# A nanobody against protein S100-A10

Target, protein S100-A10: MPSQMEHAMETMMLTFHRFAGDKDHLTKEDLRVLMEREFPGFLENQKDPLAVDKIMKDLDQCRDGKVGFQSFLSLVAGLTIACNDYFVVNMKQKGKK

Starting nanobody, numbered sequentially rather than by an antibody scheme: EVQLVESGGGLVQPGGSLRLSCTASGMISLILAVGWYRQAPGNQRELAATIIGPIGTEYADSVKGRFTISRDKNTVYLQMNSLKPEDTAVYYCHLLEFTSSPPYSRYWGQGTQVTVSS

The two are predicted to dock like this:
């Protein structure tokens, strides 16, 4: 049976392809819809109406308007690192009480 | 390269207020997390308030209800009300920026002194 981590990996893969459709990449509009549905809190917390444009600029390394699966995983990694940093700090500050 | 410039620290009486600001200079693309840590003499640096991209705003228990963090693009503010002597510390701005490889870069400000004393 797949582990929880294997299910998480499958979910990330399926999410990318759900928004990419038959393509091997996300367009900027695909990325916008993905972010609005999967990461709405993150967009709101940016306090910046150009947040998706900035994300696209960072992820579109070839400047061809395409975000591949590896670039999508880089975004997921960055978001997870931010959450983990807070989790560790919160444990240290509260876990001794 | 990003540099963080804090301002707004100073000396204030108990019960007073201060507003800290931190402006990120340089090329900032996307902020994953931004906030304020503090370090009193003889203590380890601790989180006071932060905005974490996926999670939202979080505060240390010791400052909840008295401190408010807010953000306008590349500037983050910490409104500190009802200040107590135990809030005396050097306050550091902390920024986690998204980069694509590696997937983050971390920055600290130089610190601004907040002293709460009669």
């Amino acid at each position: 049976m797949p582990s929880q981590m294997e299910h998480a990996m499958e979910t990330m893969m399926l999410t990318f392809h759900r928004f990419a459709g038959d393509k091997d990449h996300l367009t900027k509009e695909d990325l916008r819809v993905l972010m609005e549905r999967e990461f709405p809190g993150f967009l709101e917390n940016q306090k910046d109406p150009l947040a998706v444009d900035k994300i696209m600029k960072d992820l579109d390394q070839c400047r061809d308007g395409k975000v591949g699966f590896q670039s999508f995983l880089s975004l997921v990694a960055g978001l997870t690192i931010a959450c983990n940093d807070y989790f560790v700090v919160n444990m240290k500050q509260k876990g001794k009480k | 390269e990003v540099q963080l410039v804090e301002s707004g620290g100073g000396l204030v009486q108990p019960g007073g207020s201060l507003r800290l600001s931190c402006t990120a200079s340089g090329m900032i693309s996307l902020i994953l997390a931004v906030g304020w840590y503090r370090q009193a003499p003889g203590n380890q640096r601790e989180l006071a308030a932060t905005i974490i991209g996926p999670i939202g705003t979080e505060y240390a228990d010791s400052v909840k209800g008295r401190f408010t963090i807010s953000r306008d693009k590349n500037t983050v503010y910490l409104q500190m009300n009802s200040l107590k002597p135990e809030d005396t510390a050097v306050y550091y701005c902390h920024l986690l920026e998204f980069t694509s490889s590696p997937p983050y870069s971390r920055y600290w400000g130089q610190g601004t002194q907040v002293t709460v004393s009669s």

All structures and binding outcomes here were computed, not measured.

## CDR2 and the neighbouring loops

The first variant made two mutations in the nanobody's CDR2, I51L and G53I. I51 had no lasting target contact, and G53 only grazed the target's F42 and N45. Against the starting design, which served as the baseline, the pair was predicted to leave a far poorer binder. No reliable bound structure emerged. Glycine fits tight spaces and unusual backbone angles, so isoleucine at 53 may have been too bulky.

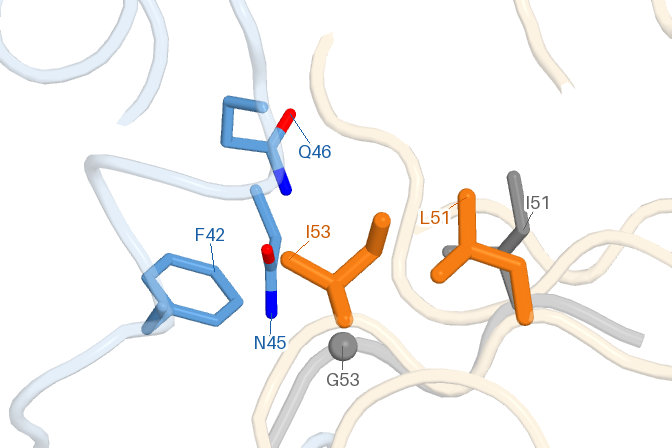
G53I and I51L near the target's F42, N45 and Q46, with old side chains gray, new ones orange and target residues blue. Each close-up shows one of several predicted models, with close polar atoms joined by dashes; the text follows the consensus of the predictions, so the two can differ.

Next came S29H, P54I and R106N. S29 hydrogen-bonded to the target's D58, P54 lay against its L79 and C83, and R106 formed a salt bridge with its D85. The mutations yielded a binder expected to grip much less firmly than the baseline. Its placement was uncertain, leaving no contacts to interpret, though removing proline could have loosened CDR2.

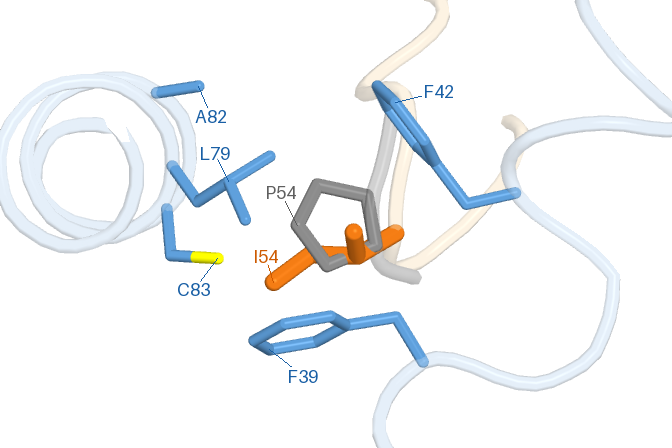
P54I beside the target's F42, L79 and C83.

Another variant combined G53A, E58R and Y104F. Besides G53's light touch, this involved E58, which packed against and hydrogen-bonded to the target's Y86, and Y104, which rested on its I81. The variant was a worse predicted binder than the baseline. It had no dependable binding geometry, and either the added methyl at 53 or the charge reversal at 58 might have contributed.

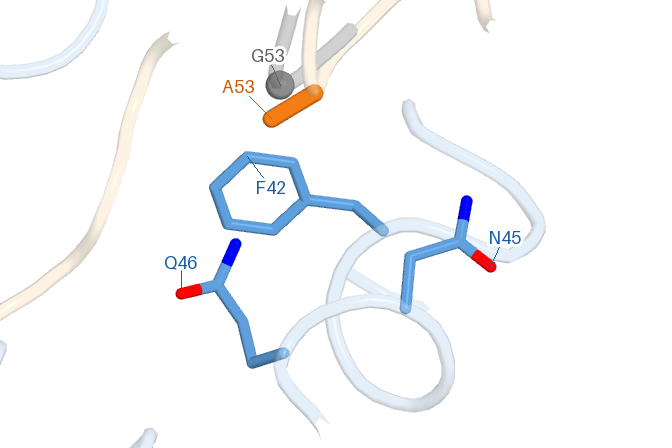
G53A near the target's F42, N45 and Q46.

L32F, S100Q and Y104I followed. In CDR1, L32 covered the target's G78 and L79; in CDR3, S100 made a backbone hydrogen bond to its S74, and Y104 met its I81. These mutations were predicted to leave binding about unchanged, and the baseline was kept. F32 additionally reached the target's F42 and L75, Q100 hydrogen-bonded to its Q61 and S71, and I104 touched its G78 and I81. Extra contacts alone did not make a better design.

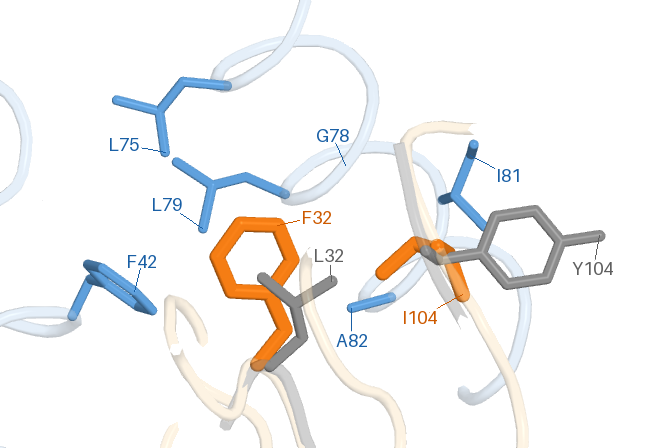
L32F and Y104I among the target's F42, L75, G78, L79 and I81.

G53I then returned with G56Y and Y104T, replacing two glycines that brushed the target's N45 and the tyrosine on its I81. This yielded a much weaker modelled grip than the baseline's. No convincing complex formed, plausibly because large side chains crowded the CDR2 turn.

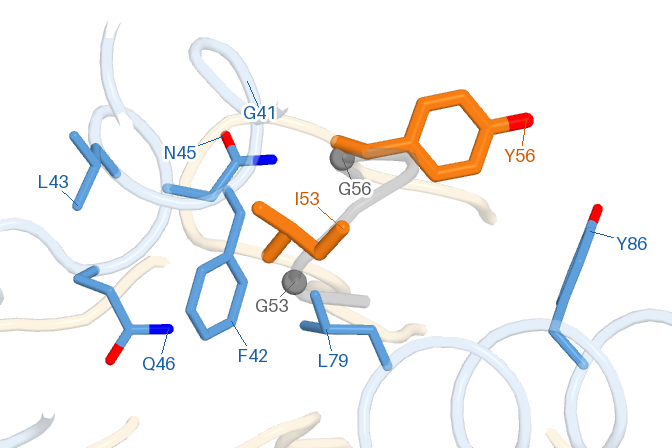
G53I and G56Y, laid onto the baseline's pose, near the target's F42, N45 and Q46.

S29Q and G53F altered the serine bonded to the target's D58 and the glycine beside its F42 and N45. The variant was, by prediction, a far worse binder than the baseline. Again its position on the target was unresolved. Every variant with a side chain at 53 had fared poorly, suggesting little room there, although none had changed that residue alone.

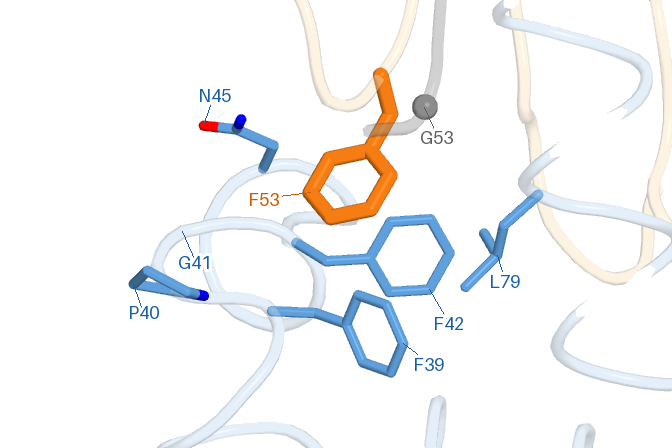
G53F near the target's G41, F42 and N45.

## Around the target's D58 and S74

The next pair was L30T and E58Q. In CDR1, L30 nestled against the target's F42, Q46 and I55, while E58 in CDR2 held its Y86. Against the baseline, the pair was predicted to make a better binder, and it became the new baseline. T30 still packed against the target's F42 and I55 and added backbone and side-chain hydrogen bonds to its D58; Q58 preserved the Y86 interactions. Threonine, with both a methyl and a hydroxyl, probably suited this boundary between oily and charged surface, though the mutations were not tested separately.

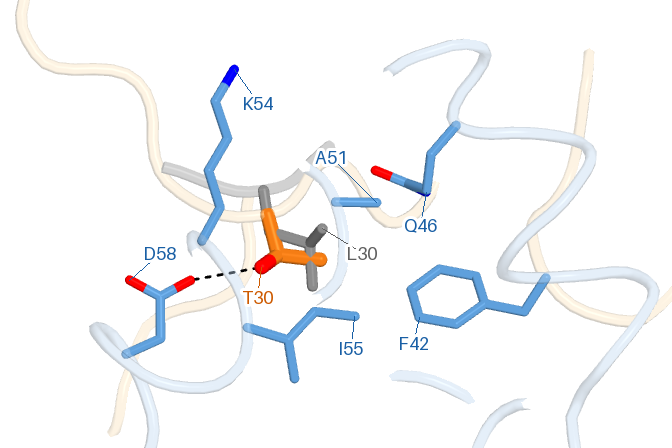
L30T among the target's F42, Q46, I55 and D58.

A33P, S100L and Y104F came next. A33 skimmed the target's A82, S100 now only brushed its Q61 and S74, and Y104 lay on its I81. They yielded a binder computed to hold on much less firmly than the baseline. With no trustworthy structure the cause stayed unclear, though proline may have distorted the backbone after CDR1's contact residues.

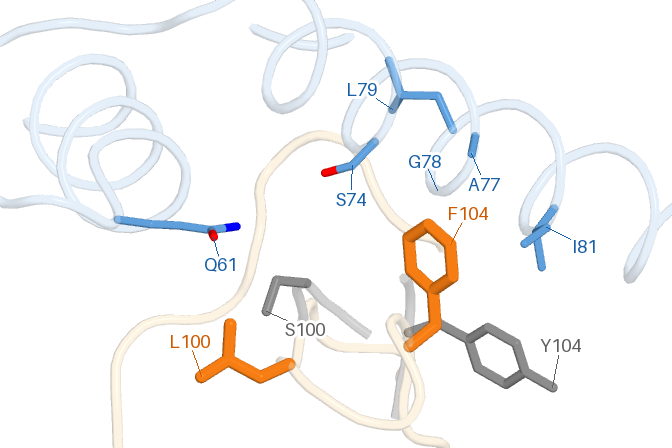
Y104F and S100L, laid onto the baseline's pose, near the target's Q61, S74, A77 and I81.

T30Y and F98Y changed the threonine bonded to the target's D58 and the CDR3 phenylalanine seated among its D58, L59, S74 and L75. The variant was a far worse predicted binder than the baseline. It could not be placed with confidence. A large ring at 30 probably could not reproduce threonine's compact fit.

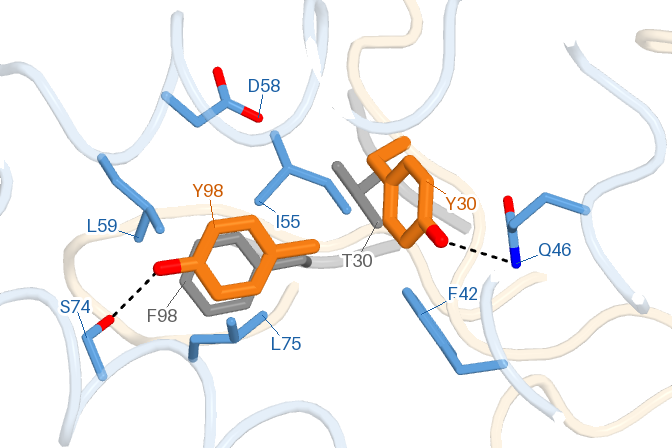
F98Y and T30Y near the target's F42, I55, D58, S74 and L75.

S29H reappeared, now with E97Q. S29 hydrogen-bonded to the target's D58, whereas E97 in CDR3 had no persistent contact. The mutations were predicted to leave a better binder than the baseline, and both were carried forward. H29 kept the hydrogen bond and also packed against that aspartate, while Q97 stayed off the target. The histidine ring may have helped, as might removing a negative charge near an acidic target residue.

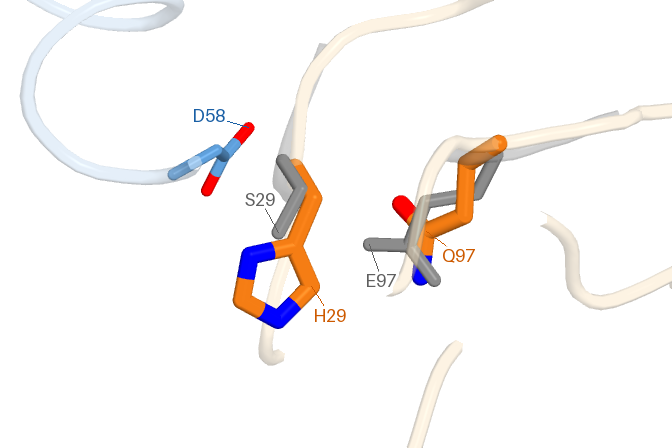
S29H and E97Q with the target's D58.

T30L, V34I and G53A were then combined. T30 bonded to the target's D58, V34 made no regular contact, and G53's backbone now hydrogen-bonded to the target's N45. This yielded a binder expected to grip far less firmly than the baseline. L30 regained the target's Q46 but lost the D58 bonds, and A53 touched its F42 instead of bonding to N45. The nanobody's R71 and K73 also lost contact with the target's K47. Hydrophobic packing apparently could not replace the polar interactions.

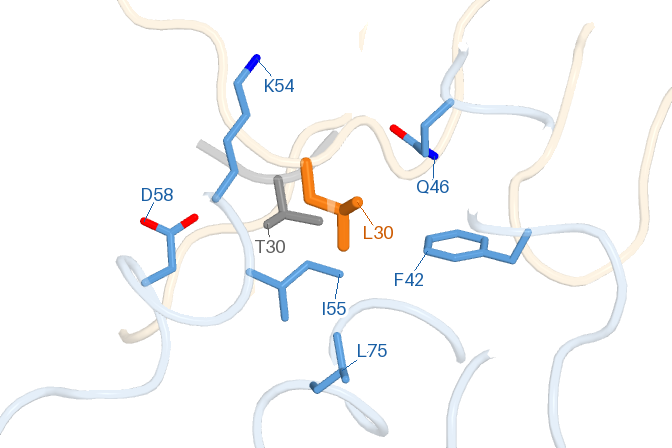
T30L beside the target's F42, Q46, I55 and D58.

## The target helix from I81 to Y86

I55L, L96M and R106N all faced one target helix: I55 in CDR2 touched its C83 and Y86, while in CDR3 L96 met its A82 and R106 paired with its D85. The variant was a better predicted binder than the baseline and replaced it. L55 retained only C83, M96 spanned both I81 and A82, and N106 gave up the salt bridge. Flexible methionine may have fitted the helix surface better, and exposed salt bridges often contribute little. With S29H and R106N both now accepted, P54I became the likeliest cause of their earlier poor showing.

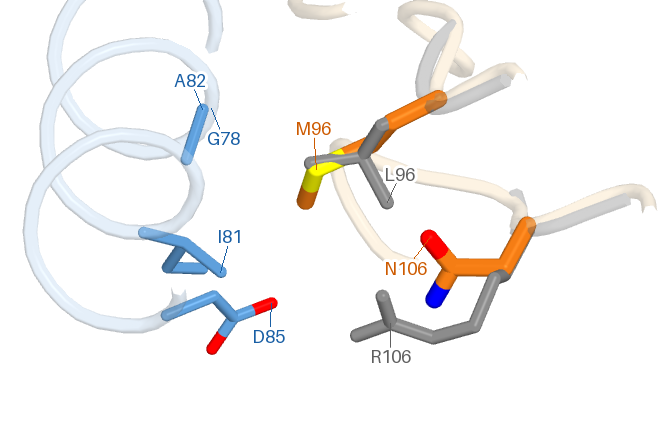
L96M and R106N near the target's I81, A82 and D85.

L55N and M96A then replaced the leucine on the target's C83 and the methionine on its I81 and A82. Against the baseline, they were predicted to leave a poorer binder. N55 hardly reached C83, A96 lost steady contact, and the nanobody's P54 slipped off the target's L79. This helix face seemed to need nonpolar side chains long enough to cover it.

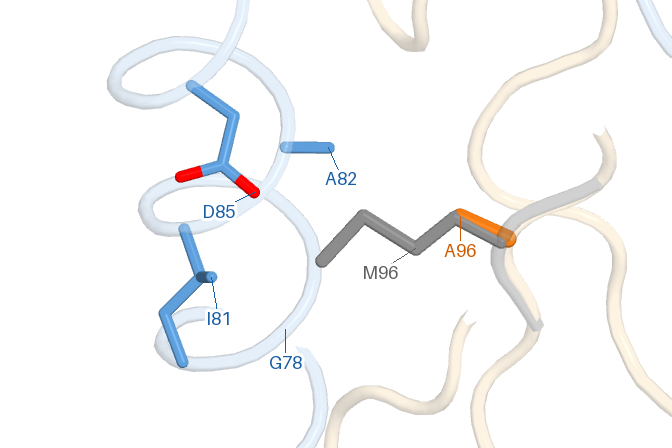
M96A near the target's I81 and A82.

G56S and Q58L changed the glycine skimming the target's N45 and the glutamine that packed against and bonded to its Y86. They yielded a much looser predicted grip than the baseline's. S56 made no stable contact, and L58 scarcely touched Y86. Losing the hydrogen bond was a likely cost, although serine may also have strained the turn.

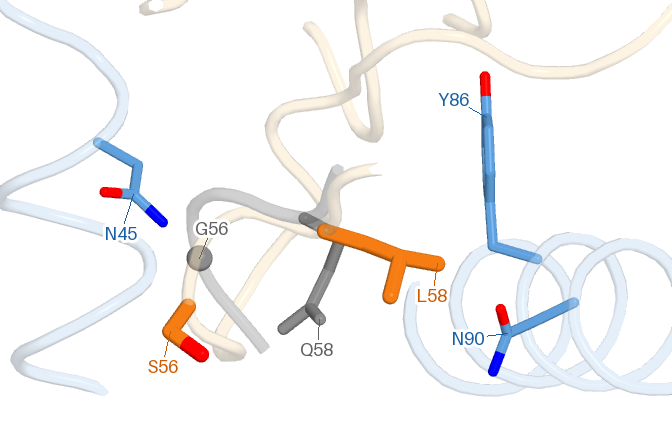
Q58L and G56S near the target's N45 and Y86.

## CDR1 and its partners across the interface

T30L, Q58F and F98Y altered the threonine at the target's D58, the glutamine at its Y86 and the phenylalanine by its L59, S74 and L75. The variant was modelled as a far worse binder than the baseline. Y98 kept its packing and gained a hydrogen bond to the target's S74, but L30 bonded to D58 only through the backbone, and F58 met Y86 without a hydrogen bond. Those losses probably outweighed the gain.

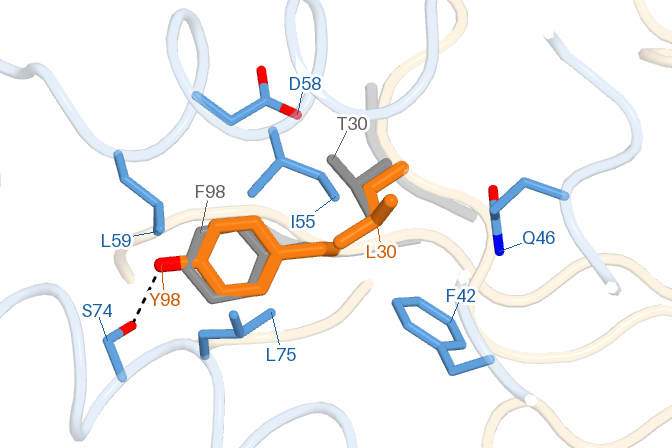
T30L and F98Y near the target's F42, I55, D58, S74 and L75.

H29S, A33S and N106R were tried together. H29 packed against and bonded to the target's D58, A33 grazed its A82, and N106 had no steady partner. The mutations were predicted to leave a poorer binder than the baseline. S29 made only glancing contact, S33 added nothing, and R106 restored the salt bridge to the target's D85. That bridge apparently could not compensate, consistent with histidine being useful at 29.

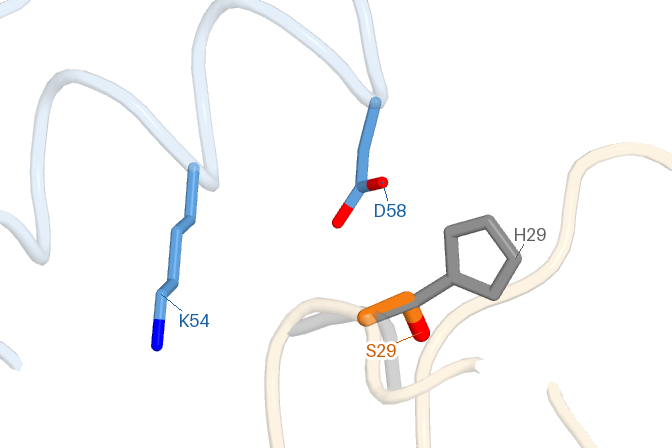
H29S near the target's K54 and D58.

I28N and T30M replaced an isoleucine that lightly touched the target's K54 and the threonine held against its F42, I55 and D58. The result was expected to grip much less firmly than the baseline. N28 remained marginal, while M30 reached the target's L75 but lost the D58 bonds, and the nanobody's K73 let go of the target's K47 and D48. Once more, a larger side chain at 30 seemed a poor exchange for threonine's hydroxyl.

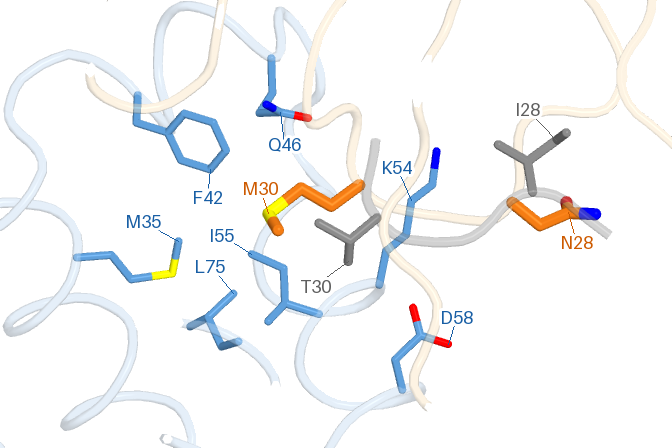
T30M and I28N near the target's F42, K54, I55, D58 and L75.

A33M and Q58E changed the alanine just touching the target's A82 and the glutamine bonded to its Y86. The variant was predicted to be about as good a binder as the baseline, which was retained. M33 packed against the target's A82 and Y86, and E58 kept the Y86 hydrogen bond. Glutamate thus appeared acceptable at 58, hinting that L30T had driven the earlier gain, unless M33 masked a penalty here.

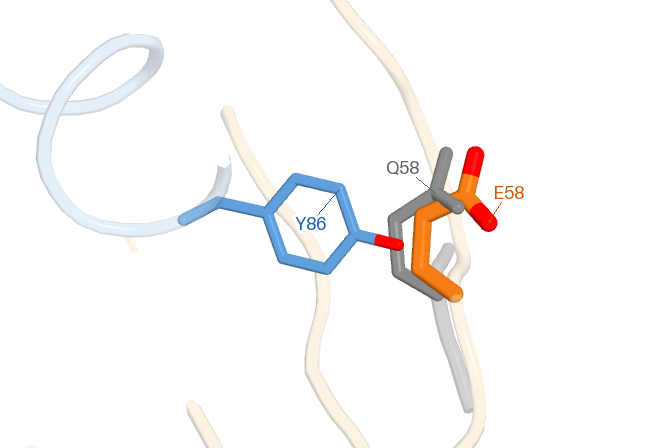
Q58E beside the target's Y86.

## The whole interface

The best design carried S29H, L30T, I55L, E58Q, L96M, E97Q and R106N. It was predicted to bind far better than the starting nanobody, with a confidently modelled interface.

Its sequence: EVQLVESGGGLVQPGGSLRLSCTASGMIHTILAVGWYRQAPGNQRELAATIIGPLGTQYADSVKGRFTISRDKNTVYLQMNSLKPEDTAVYYCHLMQFTSSPPYSNYWGQGTQVTVSS

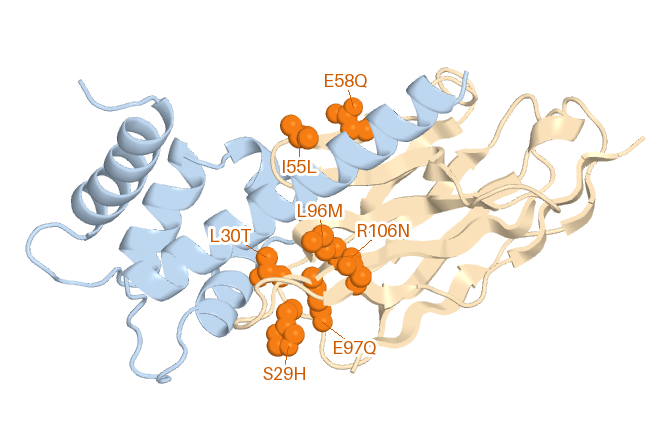
The final complex, with the target pale blue, the nanobody pale orange and side chains differing from the start as orange spheres.

The predictions favored a binder that covered the target's nonpolar surface and hydrogen-bonded along its edges. At the target's D58, they favored histidine at nanobody position 29 and a small, hydroxyl-bearing threonine at 30, which also packed against the target's F42 and I55. At the target's Y86, they favored glutamine or glutamate at 58, able both to pack and to hydrogen-bond.

Between these sites, the favored side chains were hydrophobic: L32 on the target's G78 and L79; I52, P54 and L55 across its L79, A82, C83 and Y86; M96 on its I81 and A82; and F98 by its L59 and L75. Y104 covered the target's I81, while the never-mutated framework residues E46, L47, R71 and K73 supported the rim.

The predictions favored keeping G53, P54 and G56, and avoiding large side chains at 30, hydrophobic residues or arginine at 58, proline at 33, tyrosine at 98, and polar or short replacements at 55 and 96. The salt bridge to the target's D85 appeared dispensable. Because every variant combined mutations, these preferences remained inferences, firmest at 30, 53 and 58, where the pattern recurred.